Student: The target is endoribonuclease L-PSP from leotiomyceta: MASAQFFNYPGTESNAEQYHYSQAVKLGNIVRTSGQGGWDENGAITPDLEKQIAIAFDNVLKALKAADPRLTFNDIHAIRSYHLDMDSSFDVMTALFKKLFPNHRPIWTCIQIGKLGLEGMQVEIEVEALIPS

The starting design is a 94-residue minibinder: GEVVDADAVIKDGVLYVTIADDDGVVYLLTYDFDNDTATFDAIALFASKNIKSFVLLLDVDGDGDDDLIFLIYDEDDDDVWLEIHTDDKVYRGR

In silico complex, binder last:
Amino acid sequence: MASAQFFNYPGTESNAEQYHYSQAVKLGNIVRTSGQGGWDENGAITPDLEKQIAIAFDNVLKALKAADPRLTFNDIHAIRSYHLDMDSSFDVMTALFKKLFPNHRPIWTCIQIGKLGLEGMQVEIEVEALIPS
Amino acid sequence: GEVVDADAVIKDGVLYVTIADDDGVVYLLTYDFDNDTATFDAIALFASKNIKSFVLLLDVDGDGDDDLIFLIYDEDDDDVWLEIHTDDKVYRGR
Repeated sequence: MASAQFFNYPGTESNAEQYHYSQAVKLGNIVRTSGQGGWDENGAITPDLEKQIAIAFDNVLKALKAADPRLTFNDIHAIRSYHLDMDSSFDVMTALFKKLFPNHRPIWTCIQIGKLGLEGMQVEIEVEALIPS
Repeated sequence: GEVVDADAVIKDGVLYVTIADDDGVVYLLTYDFDNDTATFDAIALFASKNIKSFVLLLDVDGDGDDDLIFLIYDEDDDDVWLEIHTDDKVYRGR
């Protein structure tokens, strides 16, 4: 089997060294991401749920492009999301899906959980994508 | 969402249209005139809703062939997102 390649996007390299994990892995034509939260470039997390989810998806895109710059939201076929309060965030997620995935409907697992990794995180999103052609 | 900005260029028989909406999504529409094929993709998502999107042709690496440049200006954060496509390389900055 071809070897796995691991990637980090700008601002996450020190986390990889400190916590010993990567933001994305490329296996042949498949890229998977670690869970992405709504942290900005300084690690700050807005309490505004809609903005936090938008930032989390932007971080997903950063992780995908670190592995392969051709990847866009259109290449995502699978989503897992983890929510502190799913009743508040479910419709925010599906409204964004309609905008981000105009050509397809990815598979999705949506789970409410008891705790996320950083103070202020309300959502965490991991994806899998297929590299085009 | 409503379109709040758009821009377009043609390069090598392909039309490229950037479209920013009022939810902070930027789309890229392409149409290949030679092959009669089109794509439509979400290429960026911003937390801001005041986005200006541009697409330009400019020879940034001096090779005599114009490069395709996507420039997105976030008016709320006064920030510029830039993506430059040369022959087979993509450069990205924020």

Where do they meet?

Tutor: On a mostly helical target surface, where Phe57, Leu61, Phe73, Leu96 and Leu100 offer hydrophobic packing beside the charged Asp58, Lys65 and Lys99. The binder's fourth strand supplies much of the contact. All the structures, gains, losses and neutral effects here are computational estimates, not measurements.

Student: The first step swaps binder aspartate 41 to lysine and arginine 94 to tyrosine. Asp41, on strand four, touches target Asn74; Arg94, in a loop, pairs with target Asp58 near Lys62. What would you anticipate?

Tutor: A predicted improvement, making this the current lead. Lys41 still touches Asn74, while Tyr94 rests against target Pro10 and Lys62. Less repulsion from Lys62 may help, but the swaps share the credit.

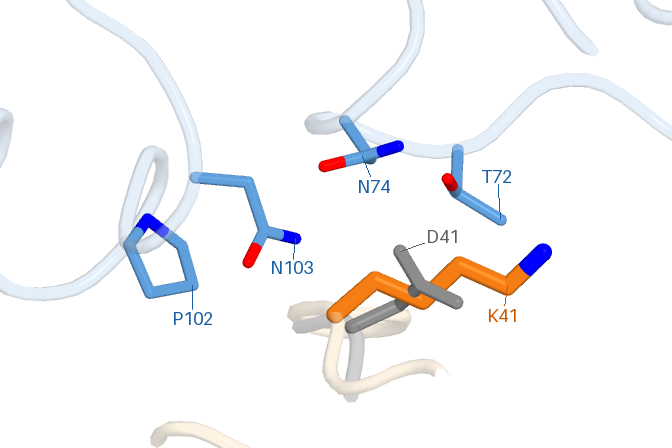
Aspartate 41 to lysine, old side chain gray and new orange, with target Asn74 and its neighbours blue. These views use one predicted model apiece and draw its polar contacts as dashes; the text counts only contacts that most of the models share.

Student: Binder Phe40, on strand four, contacts target Pro102 and forms a backbone hydrogen bond to Asn103. Should phenylalanine 40 to valine bind worse than the current lead?

Tutor: No, it is predicted to bind about the same. Valine keeps both contacts, suggesting the ring is dispensable. The lead retains Phe40.

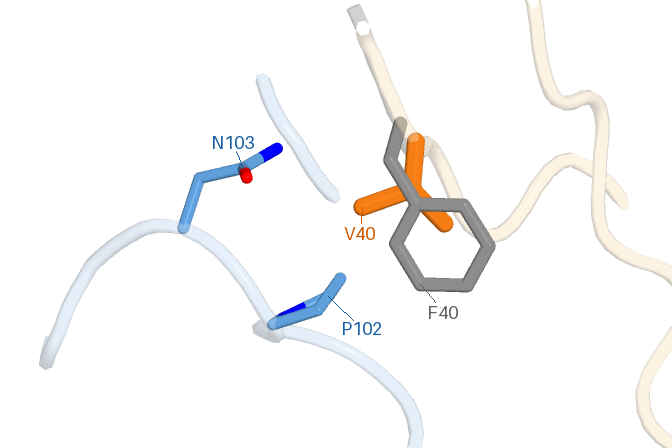
Phenylalanine 40 to valine, beside target Pro102 and Asn103.

Student: Nearby, binder Ala42 sits against target Leu100. Would ordering alanine 42 to tryptophan give me a better binder?

Tutor: No, a far worse one is predicted, with no reliable bound arrangement. The large ring probably cannot fit where a methyl group sat.

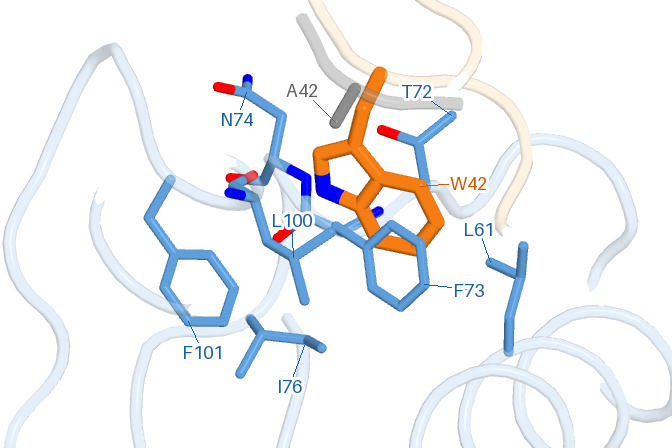
Alanine 42 to tryptophan, overlaid on the earlier pose near target Phe73 and Leu100.

Student: Binder Glu83 on strand seven forms a salt bridge with target Lys65, which Arg92 on strand eight also touches. Does swapping glutamate 83 to leucine and arginine 92 to tryptophan sacrifice strength?

Tutor: Yes, predicted strength falls sharply, and the binder's placement becomes uncertain. Losing the bridge or adding bulk could be responsible.

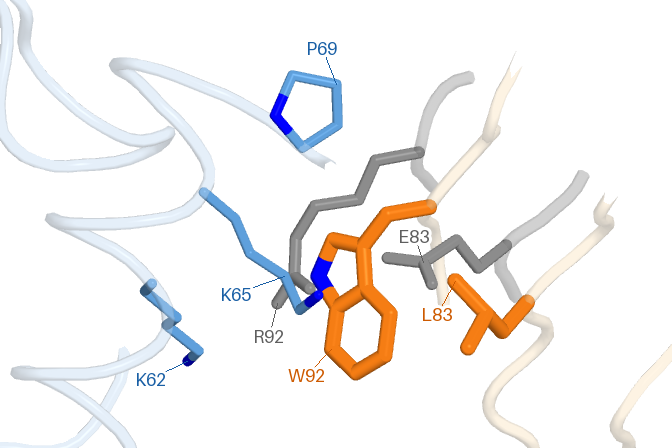
Glutamate 83 to leucine and arginine 92 to tryptophan, with target Lys62, Lys65 and Pro69.

Student: Binder Tyr27, on strand three, lies against target Lys99 and hydrogen-bonds to its backbone. Does tyrosine 27 to tryptophan disrupt association?

Tutor: Yes, severely in the prediction, leaving no trustworthy contacts. Tryptophan lacks the hydroxyl that likely makes that bond.

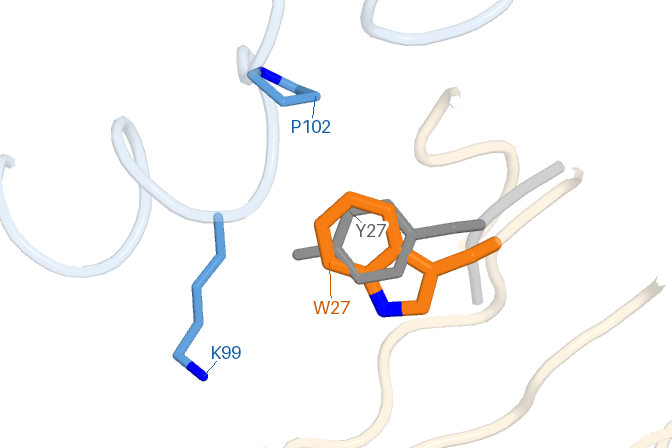
Tyrosine 27 to tryptophan, beside target Lys99 and Pro102.

Student: Binder Ile43, on strand four, touches target Thr72. Rate isoleucine 43 to threonine: helps, hurts, or neutral?

Tutor: It hurts predicted binding greatly, and no clear docking emerges. Threonine keeps the branching but may be too small and polar.

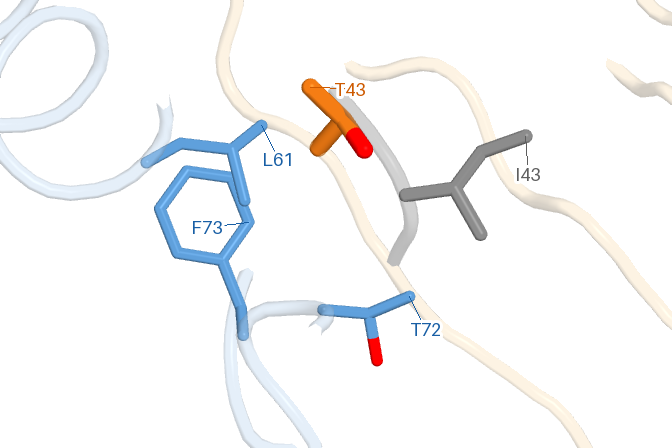
Isoleucine 43 to threonine, overlaid on the earlier pose near target Leu61, Thr72 and Phe73.

Student: Binder Ala44 grazes target Leu61 and Phe73, while Val90 on strand eight meets target Pro69. What would you expect from alanine 44 to leucine with valine 90 to serine?

Tutor: A steep predicted decline, without a dependable complex. Crowding at 44 and lost hydrophobic contact at 90 are both plausible.

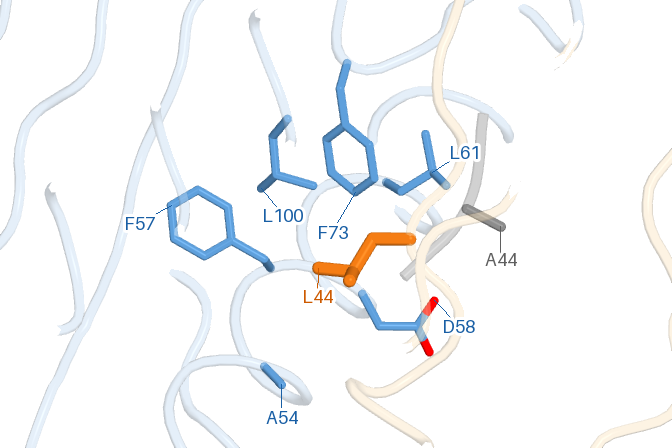
Alanine 44 to leucine, overlaid on the earlier pose near target Phe57, Leu61 and Phe73.

Student: Binder Asp21, on strand two, forms a salt bridge with target Lys99. Should aspartate 21 to glycine bind worse?

Tutor: Yes, far worse by prediction, with no settled placement. Glycine removes the charge and may also loosen the strand.

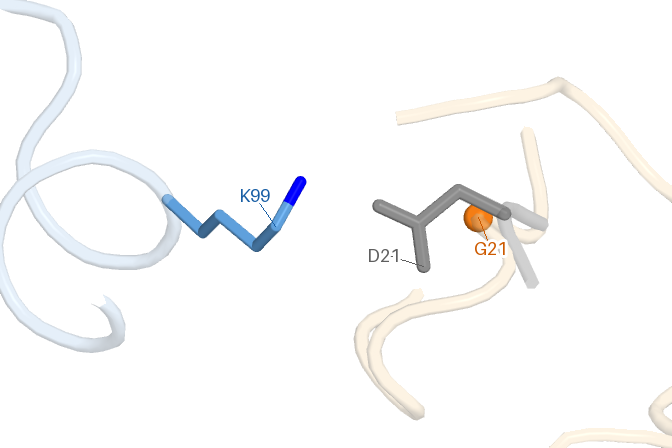
Aspartate 21 to glycine, overlaid on the earlier pose beside target Lys99.

Student: So the lead still comes from the first step. Its loop residue Asp23 pairs with target Lys99, and Tyr94 touches target Pro10 and Lys62. Would aspartate 23 to tryptophan with tyrosine 94 to arginine give a better binder?

Tutor: Yes, a better one is predicted, and it becomes the current lead. Trp23 covers target Ala95 and Lys99, while Arg94 only brushes target Glu41. Binder Arg92 leaves target Lys65 to pair with Asp58, and binder Glu83 loses its bridge. The ring's packing may outweigh the lost charge pairs, though neither swap is tested alone.

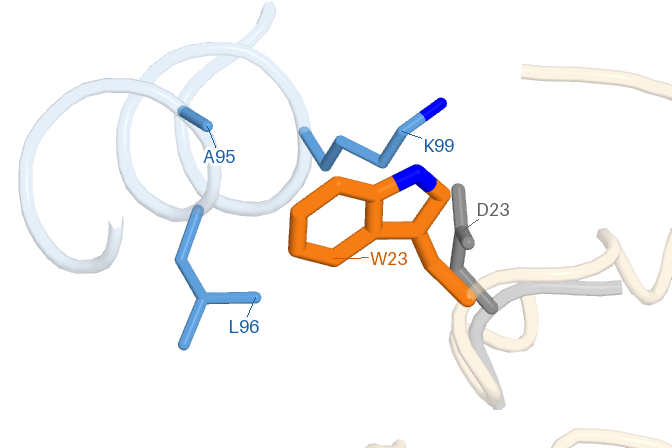
Aspartate 23 to tryptophan, with target Ala95, Leu96 and Lys99.

Student: Back to binder Tyr27, against target Lys99. Does tyrosine 27 to glutamate sacrifice strength?

Tutor: Yes, the computed loss is large, and the pose is unreliable. An opposite charge apparently cannot replace tyrosine's fit. As with tryptophan, the combination of ring and hydroxyl is missing.

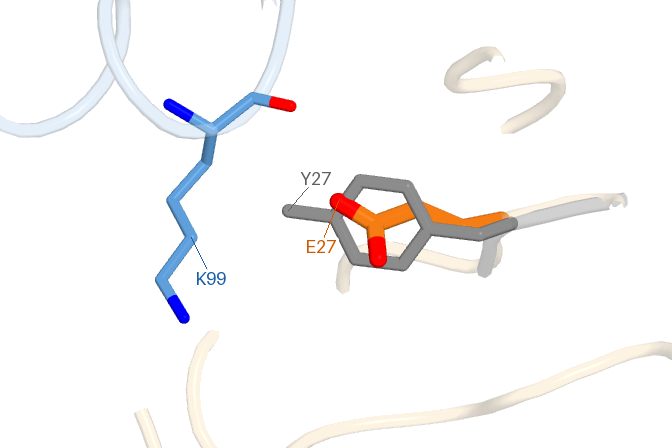
Tyrosine 27 to glutamate, beside target Lys99.

Student: Binder Ile43 now only skims target Leu61 and Thr72. Does isoleucine 43 to valine disrupt association?

Tutor: Yes, modelled association weakens, so Ile43 stays. Valine does nestle against Thr72, so the contacts don't explain the loss. The drop is milder than with threonine, hinting that hydrophobic character matters.

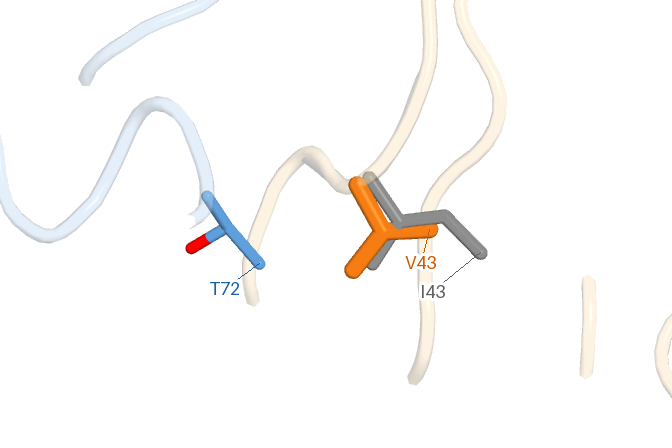
Isoleucine 43 to valine, beside target Thr72.

Student: Binder Leu45, on strand four, contacts target Ala54, Phe57, Phe73, Leu96 and Leu100; binder Arg92 pairs with target Asp58. How do you rate leucine 45 to methionine with arginine 92 to valine?

Tutor: It helps predicted binding, and both enter the lead. Met45 keeps those partners except Phe57, and Val92 meets target Lys65 and Pro69. Binder Trp81 gains contact with target Leu61 and Lys65, and binder Glu83 regains its bridge. Methionine's flexibility or less positive charge near Lys65 could contribute.

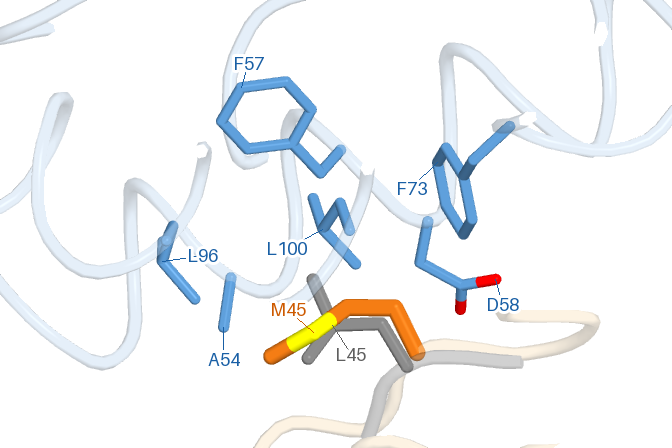
Leucine 45 to methionine, among target Ala54, Phe57, Phe73, Leu96 and Leu100.

Student: Binder Ile43 lightly touches target Leu61, Lys65 and Thr72, and binder Ala44 grazes Leu61 and Phe73. What do you anticipate from isoleucine 43 to aspartate with alanine 44 to asparagine?

Tutor: A large predicted decline, with no convincing bound structure. Burying polar groups against hydrophobic surface is probably costly.

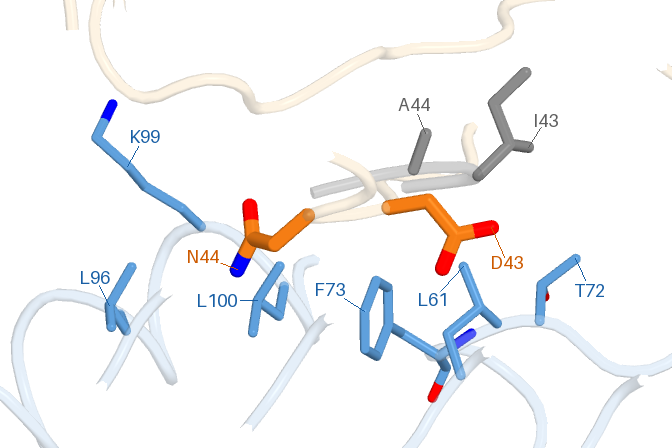
Isoleucine 43 to aspartate and alanine 44 to asparagine, overlaid on the earlier pose near target Leu61, Thr72 and Phe73.

Student: Binder Trp81, on strand seven, leans on target Leu61 and Lys65. Should tryptophan 81 to leucine bind worse?

Tutor: No, it is expected to bind better, and becomes the current lead. Leu81 has no consistent target partner, so the contacts leave this gain unexplained.

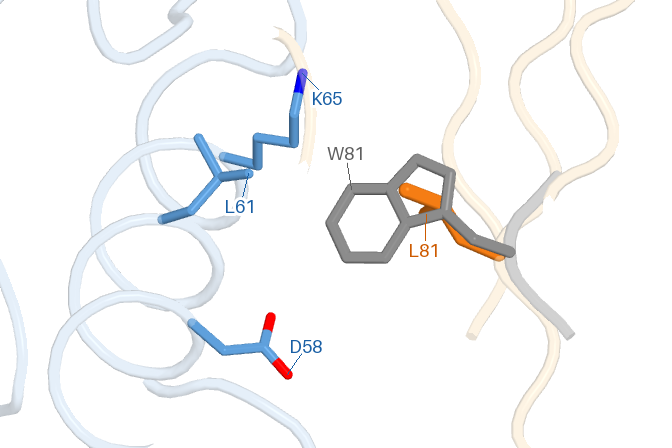
Tryptophan 81 to leucine, with target Asp58, Leu61 and Lys65.

Student: Binder Phe46, on strand four, brushes target Ala54, and binder Glu83 pairs with target Lys65. Would ordering phenylalanine 46 to aspartate with glutamate 83 to glycine improve my binder?

Tutor: No, it is predicted to be far worse, with its position unresolved. Glycine cannot make the bridge, and either swap might destabilize its strand.

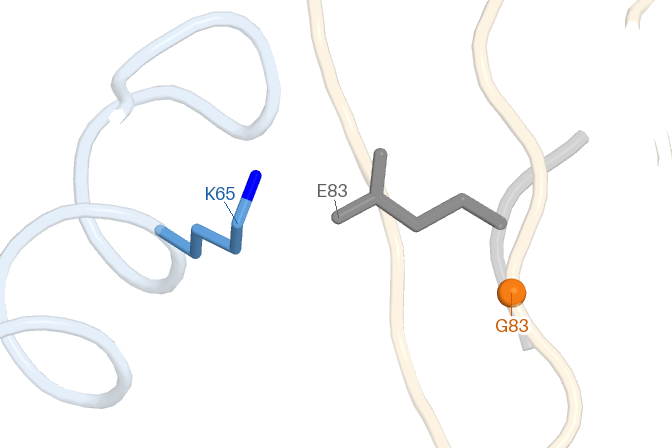
Glutamate 83 to glycine, overlaid on the earlier pose beside target Lys65.

Student: Binder Val25, on strand three, contacts target Lys99 and Leu100, and binder Ala42 also meets Leu100. Does valine 25 to lysine with alanine 42 to leucine cost strength?

Tutor: Yes, much predicted strength is lost, and no credible pose remains. Lys25 may repel target Lys99, while Leu42 may crowd the site, as suspected for tryptophan.

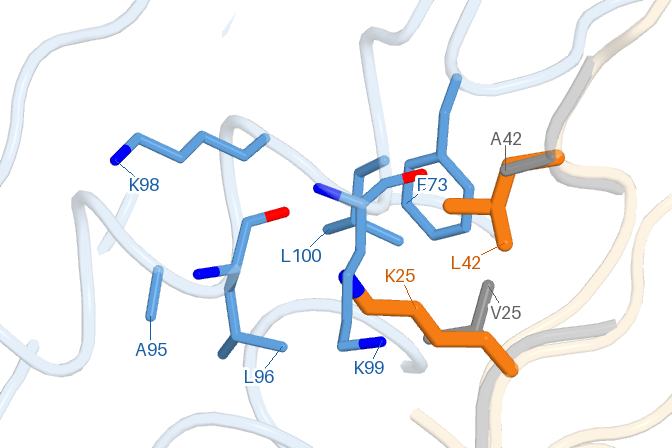
Valine 25 to lysine and alanine 42 to leucine, overlaid on the earlier pose near target Phe73, Lys99 and Leu100.

Student: Which design ranks best overall?

Tutor: The lead that acquired Leu81: GEVVDADAVIKDGVLYVTIADDWGVVYLLTYDFDNDTATFKAIAMFASKNIKSFVLLLDVDGDGDDDLIFLIYDEDDDDVLLEIHTDDKVYVGR

It differs from the start by Trp23, Lys41, Met45, Leu81 and Val92, and is predicted to bind far better, with a confidently modelled interface.

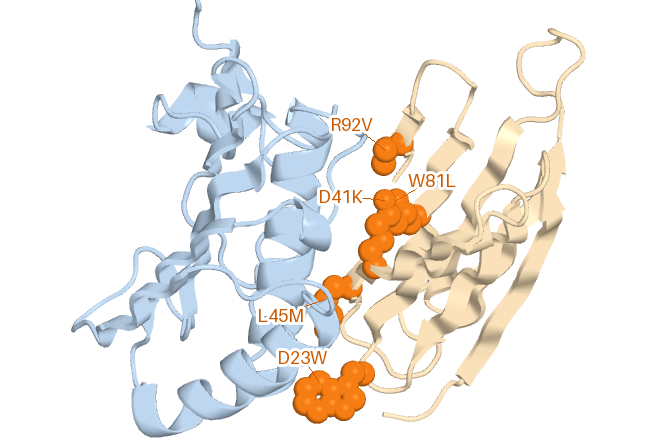
The final complex, target pale blue and binder pale orange, with side chains that differ from the start as orange spheres.

Student: What does this target want from a binder?

Tutor: The predictions favor a largely hydrophobic fourth strand: small Ala42 against target Leu100, isoleucine at 43, probably alanine at 44, and Met45 reaching target Phe73, Leu96 and Leu100. Binder position 40 bonds through its backbone and accepts phenylalanine or valine.

Around target Lys99, they favor the binder's acidic Asp21, hydrogen-bonding Tyr27, and nonpolar Val25 and Trp23. Near target Lys65 and Pro69, the best design offers Glu83, Val90 and Val92, with leucine preferred over tryptophan at 81. Support for binder positions 23, 25, 44, 45, 83, 90 and 92 comes only from paired swaps, so it is less certain.

The predictions argue against bulk at 42, smaller or polar side chains at 43, and giving up Asp21 or Tyr27.